Building a nanobody against a helical face of an actinobacterial cyclase domain

The surface that this binder covers is built mostly from helices, with a few loops along one edge. Small nonpolar residues form shallow patches on it, and charged residues of both signs surround them. The loops add a greasier stretch containing leucine, proline and isoleucine. A good partner therefore has to fill shallow nonpolar ground while placing its polar and charged groups sensibly around it.

The target is an adenylate/guanylate cyclase domain-containing protein from Actinomycetota, and the sequence used may be one domain of it. The binder is a nanobody, a single antibody domain that reaches its target mainly through three loops, CDR1 to CDR3. Every pose and every change in binding described here is computed, taken from a structure prediction model's own rating of each variant's interface; nothing has been measured.

Target sequence: MVKRTAKIKRPRARRVSAPFLLAARLLDIRATHRAMLERFAKRGAIAIMFTDIVDFTKATEAGGDKTATKLLDAHDAVVETHVRRAKGRIIKSLGDGSMAVFNDPADAVGAAVGILESVRDLPAIRGWKLRVRIGIDVGKPSKRGDDYIGHTVNLAARLTRRARPGEALVTDAVQASLKKLDGEARWEKLGEVALKGLATPPKAWRLRLGRARRKPKASASRRTPARSR
Starting nanobody: DVQLQESGGGSVQAGGSLTLSCTASGLGVHMFIMGWYRQAPGKERELIATILSRGVAIYKDSVQGRFIITRDNTGDNTKSTVTLQMNRLKPEDTAVYYCNTRSGYGSGRTWGQGTRVTVSS

Here is the predicted structure of the unmutated complex.
Amino acid sequence: MVKRTAKIKRPRARRVSAPFLLAARLLDIRATHRAMLERFAKRGAIAIMFTDIVDFTKATEAGGDKTATKLLDAHDAVVETHVRRAKGRIIKSLGDGSMAVFNDPADAVGAAVGILESVRDLPAIRGWKLRVRIGIDVGKPSKRGDDYIGHTVNLAARLTRRARPGEALVTDAVQASLKKLDGEARWEKLGEVALKGLATPPKAWRLRLGRARRKPKASASRRTPARSR
Amino acid sequence: DVQLQESGGGSVQAGGSLTLSCTASGLGVHMFIMGWYRQAPGKERELIATILSRGVAIYKDSVQGRFIITRDNTGDNTKSTVTLQMNRLKPEDTAVYYCNTRSGYGSGRTWGQGTRVTVSS
């Protein structure tokens, strides 16, 4: 891994202050981030995923800033794990949620299932059950600096707000791209979903987890007594 | 694939302490969600402590304040060791303890073989 601690070498006229060198480094980081996002877009359509924490305001009011911080930390850690393992990138934090992008919409769905599974399994955090909802669309949004804008982004965000706790809503285009997934995910076709501000209602699917199954063997001890065997 | 090695278990008097250890080996293990489950006789297996990426720890209420889960990542992203320090043990903590890791969607879970903890009154 090579993150250059690049202090720009410069002629005599470059006796610049430390704040100026920091600003130049930050601009270089943003340019690199922008270049990676452009390569993402060159691969054709991209999938956009949003997550948000259900009832975050209610949890903050009842449990205070400590509860809010722990819920955010747990949410962000789970999202990071599954997005990165699914070859996605997190574009930004939204305070009570995240936006991520993927080259392959099947990877976005895989990340979503992983996020929902992990969140379901977590113990309550300061008395609050972390619950997440997710929305996914695929398309060719426009780049704007380090971010994306356009119909695909707006639709994914609106689907997220429409999703039930512990579920994801995805468009037909996303669902049609799916490979068979190893989890016990369940799909419900919703048909056209009315979303205010959209002239053409999108066709969408609801993704739910099936019941958790006990996969590990209760006595995984390999005849514990193997030493005397 | 990910391999797990557990150690630590044993017998201890109520009020005592034990330390369980679980080492996960494999590519990319530093990003895995790892945790400890336990199964008491006649009970279902339950998650009691988990450690997420970047060291975020979450505990079931029954062990909060007594158990401490920590994580040490080594081996150029190929080895992760999770430790469960169990303090002020009670007879109710008697169970087989299982280490578990999740590598992501579609990879399933990997379980340790289990280690028995017995807490006598």

Residues are numbered sequentially along each chain as shown. In the starting pose, binder Leu52 in CDR2 lies against target Ala74, Ala77 and Val78, while Ile58 covers Leu122, Pro123 and Ile125. Binder Arg54 forms a salt bridge with target Glu80. In CDR1, Met31 and Ile33 meet the helix around Thr81, and Phe32 rests on Arg85. In CDR3, Arg102 and Arg109 both form salt bridges with Asp121, and Tyr105 reaches Gly110 and Val113.

The first design carries three mutations, Ser53Tyr in CDR2 and Arg102Val and Ser107Asn in CDR3. The predicted effect is positive, and this design becomes the incumbent. Ser53 had only a hydrogen bond to the backbone of target Ala77; Tyr53 now covers Ala77, Glu80 and Arg84. Val102 touches Asp121 without the former salt bridge, and residue 107 has no steady target contact before or after. The pose also shifts, and Arg109 loses its salt bridge with Asp121. The broad tyrosine ring probably helps by covering more surface, but the three mutations came together, so their shares cannot be separated.

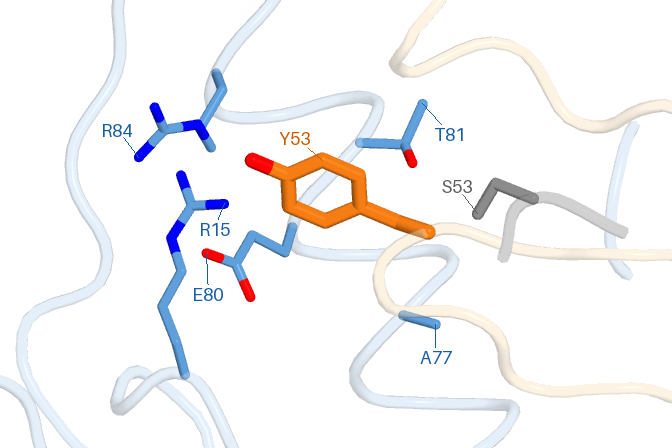
Close-up of Ser53Tyr, with the old side chain in gray, the new one in orange and target residues, including Ala77, Glu80 and Arg84, in blue. Each close-up shows one of several predicted models, with close polar atoms joined by dashes; a bond that most other predictions lack is treated as absent in the text.

The next design combines Gly28Asp and Phe32Asn in CDR1 with Gly108Ser in CDR3. The calculation disfavors it, and the incumbent stays. Phe32 had rested on target Arg85; Asn32 hydrogen-bonds to that arginine instead. Neither Asp28 nor Ser108 makes a steady contact. Arg109 regains its salt bridge with Asp121, but Met31 loses its backbone hydrogen bond to Thr81. The contacts show gains as well as losses, and they do not reveal which mutation is responsible.

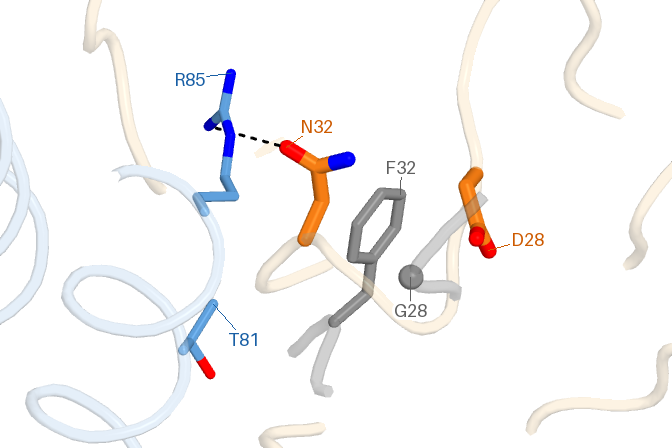
Close-up of Phe32Asn and Gly28Asp near target Thr81 and Arg85.

Leu52Ala trims a CDR2 side chain in the middle of the interface. The predicted effect is strongly negative, so the incumbent is kept. Leu52 fills the patch formed by target Ala74, Ala77 and Val78, whereas the alanine variant yields no pose that can be trusted. The likely reason is size: alanine is too small to replace the nonpolar contact that leucine provides.

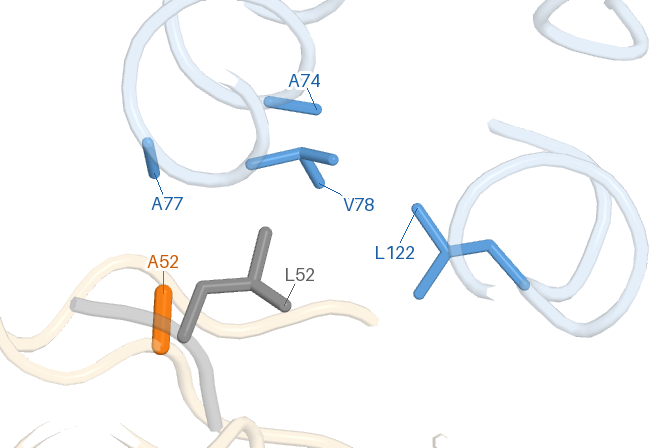
Close-up of Leu52Ala, with the variant laid onto the earlier design's pose, near target Ala74, Ala77, Val78 and Leu122.

Tyr105Leu changes an aromatic residue in CDR3 to a smaller, purely nonpolar one. The calculation sees essentially no difference, and the incumbent is retained. In this pose Tyr105 lies against target His82 and Arg85, and Leu105 touches the same two residues. That suggests neither the ring nor the hydroxyl is essential here, at least while the loop sits this way.

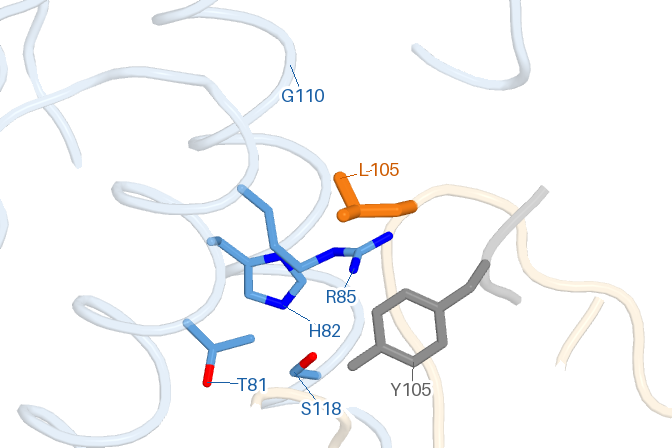
Close-up of Tyr105Leu near target His82 and Arg85.

Tyr53Gln tests position 53 by itself. It is strongly disfavored by the calculation, and the incumbent stands. Tyr53 covers target Ala77, Glu80 and Arg84; with glutamine, no reliable pose emerges. Glutamine is polar but has no aromatic ring, so the loss probably reflects the broad surface that tyrosine covers. This isolates a predicted preference for tyrosine over glutamine, though not over the original serine.

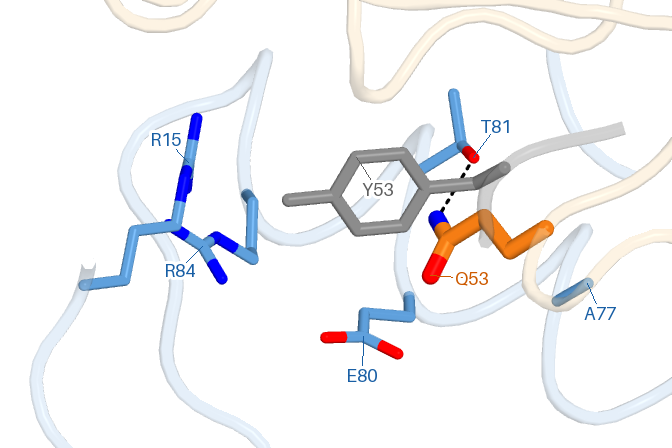
Close-up of Tyr53Gln near target Ala77, Glu80 and Arg84.

Ile33Leu, in CDR1, swaps one nonpolar side chain for another of the same size. Even so, the predicted effect is strongly negative, and the incumbent does not change. Ile33 touches target Val78, while Leu33 meets Thr81 instead. The pose moves, Met31 loses its backbone hydrogen bond to Thr81, and Tyr105 leaves His82 and Arg85. Since size and polarity are matched, the different branching of the two side chains is the plausible cause.

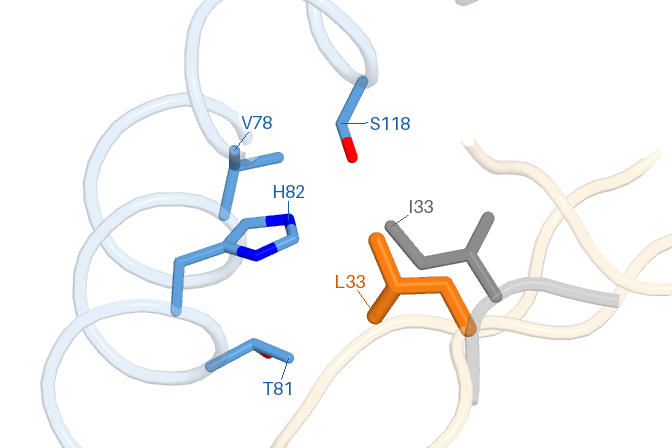
Close-up of Ile33Leu near target Val78 and Thr81.

Ile58Met alters the CDR2 residue that faces the target's nonpolar loop. This design, too, falls far behind the incumbent in the calculation and is set aside. Ile58 rests on target Leu122, Pro123 and Ile125, and the methionine variant gives no dependable pose. Methionine is also nonpolar but longer and more flexible, so it may fill this site less neatly.

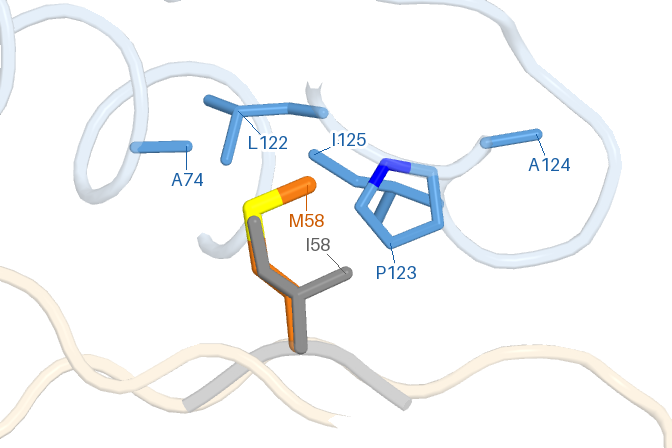
Close-up of Ile58Met near target Leu122, Pro123 and Ile125.

Another design joins Met31Trp in CDR1, Ile58Tyr in CDR2 and Gly104Asn in CDR3. The predicted effect is strongly negative, and the incumbent remains. Before the change, Met31 contacts Arg84 and hydrogen-bonds through its backbone to Thr81, Ile58 covers the Leu122 to Ile125 loop, and Gly104 only grazes Glu117. Afterward no pose is reliable enough to interpret. All three mutations add bulk, which may be hard to accommodate, but the blame cannot be divided among them.

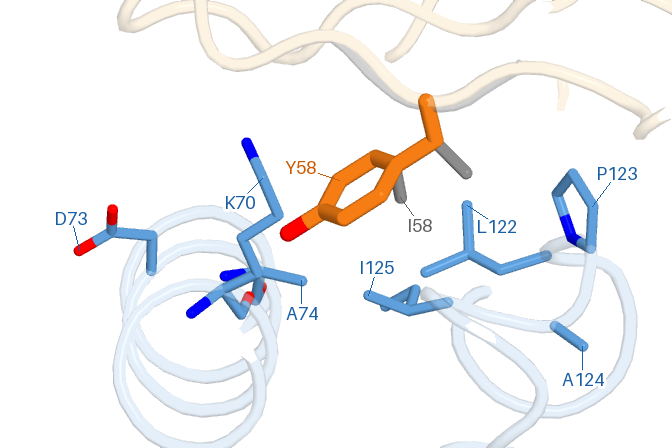
Close-up of Ile58Tyr, with the variant laid onto the earlier design's pose, near target Leu122, Pro123 and Ile125.

Phe32Asn now appears as a single mutation. The calculation favors it, and it joins the incumbent. Phe32 lay against target Arg85, whereas Asn32 just brushes it. Elsewhere the pose shifts: Arg109 forms its salt bridge with Asp121 again, while Thr50, Ser103 and Tyr105 give up contacts with Leu122, Glu117 and His82. A polar side chain may simply suit the neighborhood of a charged arginine better than a phenylalanine ring does.

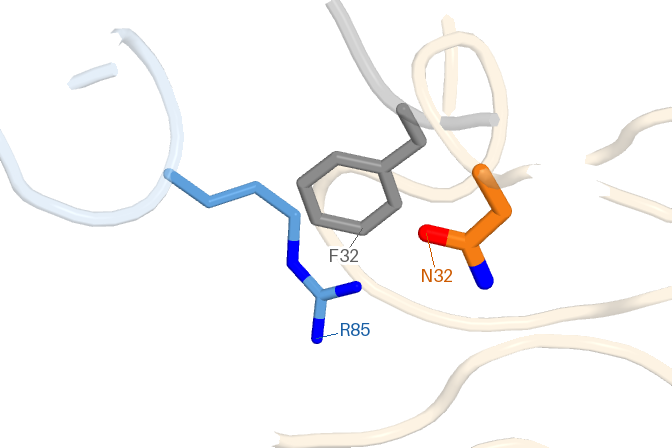
Close-up of Phe32Asn beside target Arg85.

Ser103Lys places a positive charge in CDR3. The predicted effect is positive, and this design becomes the incumbent. Ser103 had only a slight contact with target Arg85; Lys103 makes a backbone hydrogen bond to it. As the pose shifts, Val102 gains a backbone hydrogen bond to Arg85, Gly108 gains one to Glu117, and Trp111 settles against Pro216. These contacts do not show what the lysine side chain itself contributes, so the reason for the gain remains open.

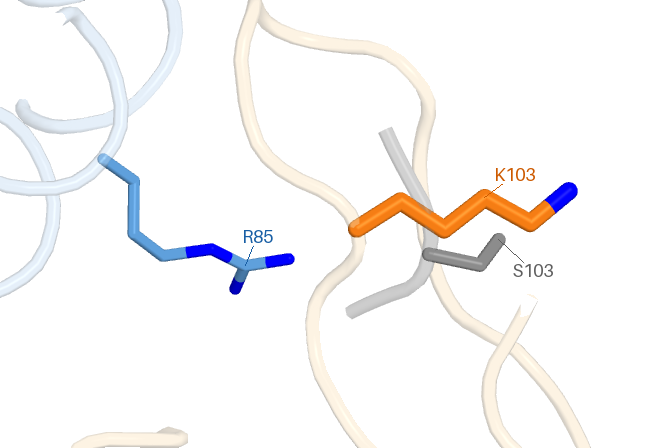
Close-up of Ser103Lys beside target Arg85.

Gly106Trp puts the largest side chain where CDR3 had none. It is strongly disfavored by the calculation, leaving the incumbent in place. Gly106 lies lightly along target Gly110, Val113, Gly114, Glu117 and Glu184. Trp106 does find contacts, with Gly110 and Leu181, but Tyr105 loses its contact with Asp107 and Gly108 its backbone hydrogen bond to Glu117. The bulk of tryptophan probably forces the loop away from a close fit.

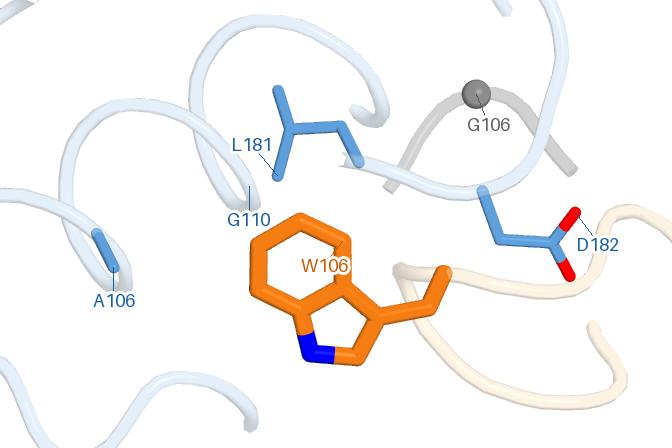
Close-up of Gly106Trp, with the old binder laid onto the new pose, near target Gly110 and Leu181.

A triple design brings together Ile33Thr in CDR1 and Tyr105Pro and Gly106Arg in CDR3. The predicted effect is strongly negative, and the incumbent holds. Ile33 had touched target Val78 and Thr81, but Thr33 has no steady contact. Tyr105 had covered Ala86, Asp107 and Gly110 and hydrogen-bonded to Asp107; Pro105 only skims Gly114 and Glu117. Arg106 reaches the oppositely charged Glu184, yet that gain does not offset the rest. Losing nonpolar and aromatic contact is a plausible cause, with no way to apportion it.

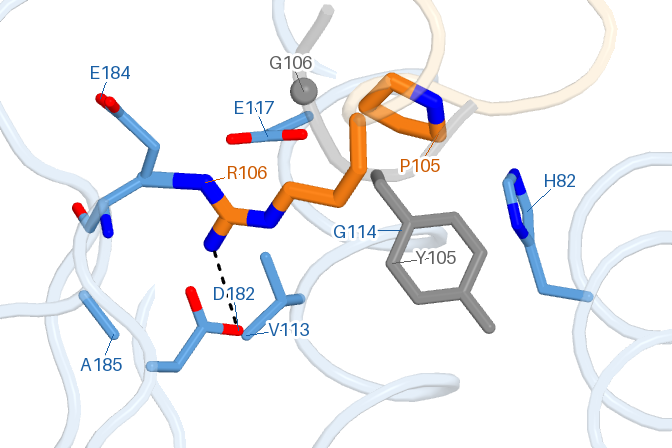
Close-up of Tyr105Pro and Gly106Arg, with the old binder laid onto the new pose, near target Gly114, Glu117 and Glu184.

Gly108Thr adds a branched side chain to CDR3. This design rates far below the incumbent, which is kept. Gly108 makes a backbone hydrogen bond to target Glu117; Thr108 has no steady contact, and Tyr105 also loses both its hydrogen bond and its packing with Asp107. The added bulk probably prevents the close approach that glycine allows.

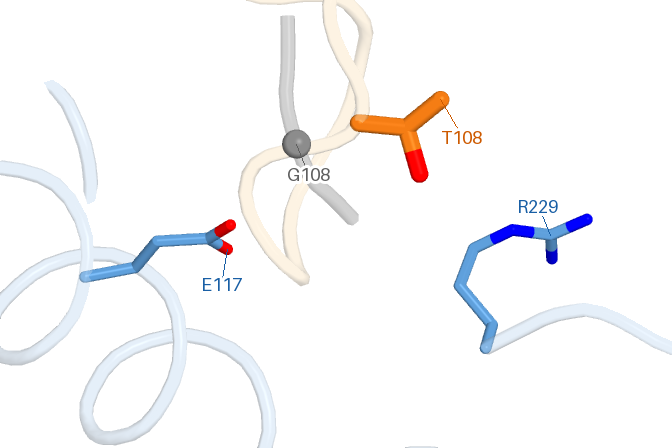
Close-up of Gly108Thr near target Glu117.

The following design combines Met31Asn in CDR1, Tyr59Ile in CDR2 and Tyr105Glu in CDR3. It is disfavored by the calculation, though less severely than several others, and the incumbent stays. Met31 held target Thr81 and Arg84, while Asn31 only grazes Thr81. Tyr59 had a light contact with Pro123 and Ala124 that Ile59 lacks. Glu105 loses all steady contact, and the salt bridge between Arg109 and Asp121 disappears. Repulsion between Glu105 and the like-charged Asp107 could contribute, but the mutations are not separated.

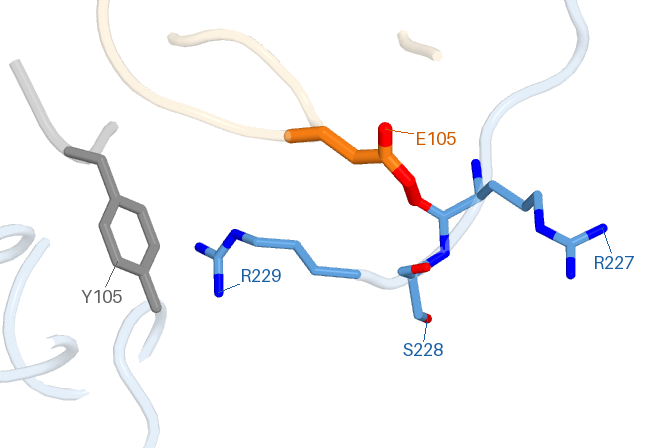
Close-up of Tyr105Glu, with the old binder laid onto the new pose, near target Arg227, Ser228 and Arg229.

Asn107Asp changes a neutral CDR3 side chain to a negative one of nearly the same size. The predicted effect is strongly negative, and the incumbent is unchanged. Asn107 brushes target Glu117, but Asp107 of the binder makes no steady contact. Gly108 loses its backbone hydrogen bond to Glu117, and Tyr105 no longer touches the target's own Asp107. Like charges near Glu117 offer the simplest explanation.

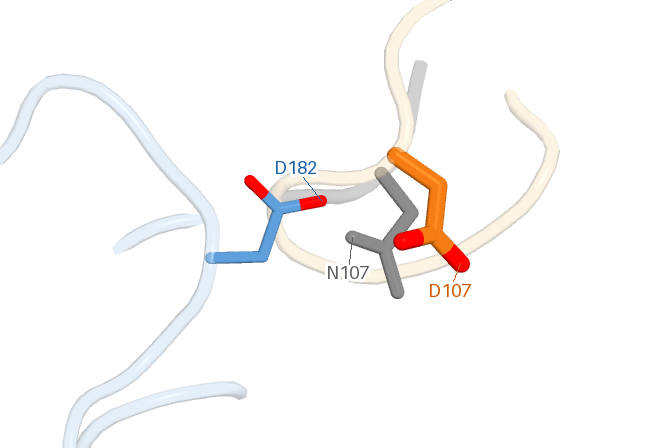
Close-up of Asn107Asp near target Asp182.

The best design overall is the incumbent reached with Ser103Lys. It carries Ser53Tyr, Arg102Val, Ser107Asn, Phe32Asn and Ser103Lys, and its predicted binding is far better than that of the starting nanobody.

Final nanobody: DVQLQESGGGSVQAGGSLTLSCTASGLGVHMNIMGWYRQAPGKERELIATILYRGVAIYKDSVQGRFIITRDNTGDNTKSTVTLQMNRLKPEDTAVYYCNTVKGYGNGRTWGQGTRVTVSS

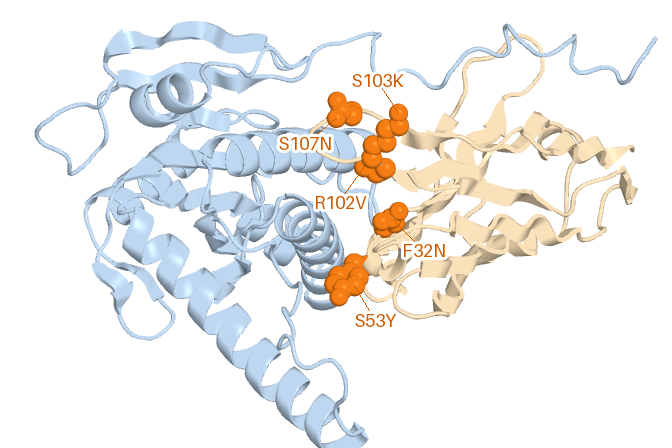
The whole final complex, with the target in pale blue, the binder in pale orange and the side chains that differ from the start as orange spheres.

What this target wants, as far as the predictions show, is a close nonpolar fit in CDR1 and CDR2 and a slim, well-placed CDR3. Leu52 should keep its size against Ala74, Ala77 and Val78. Ile58 should stay against Leu122, Pro123 and Ile125: methionine alone is strongly disfavored, and tyrosine fails in a combined design. Ile33 is just as demanding, since even leucine is a poor substitute. At position 53, the predictions favor tyrosine, whose ring spans Ala77 and Glu80.

Around that core, asparagine is preferred to phenylalanine at position 32, beside Arg85, and lysine to serine at 103, though the contacts do not explain the lysine. Positions 106 and 108 are best left as glycine; large or branched side chains there cost the loop its contacts, although the arginine at 106 was tried only in combination. Position 107 should avoid a negative charge near Glu117. Tyr105 is less settled: leucine matched it in an earlier pose, while proline and glutamate were tried only alongside other changes, in designs that lost ground. Arg54 and Arg109 form salt bridges with Glu80 and Asp121 in the final model and are sensible to keep, but neither was tested by mutation. The value of Val102 also remains uncertain, because it arrived together with two other changes.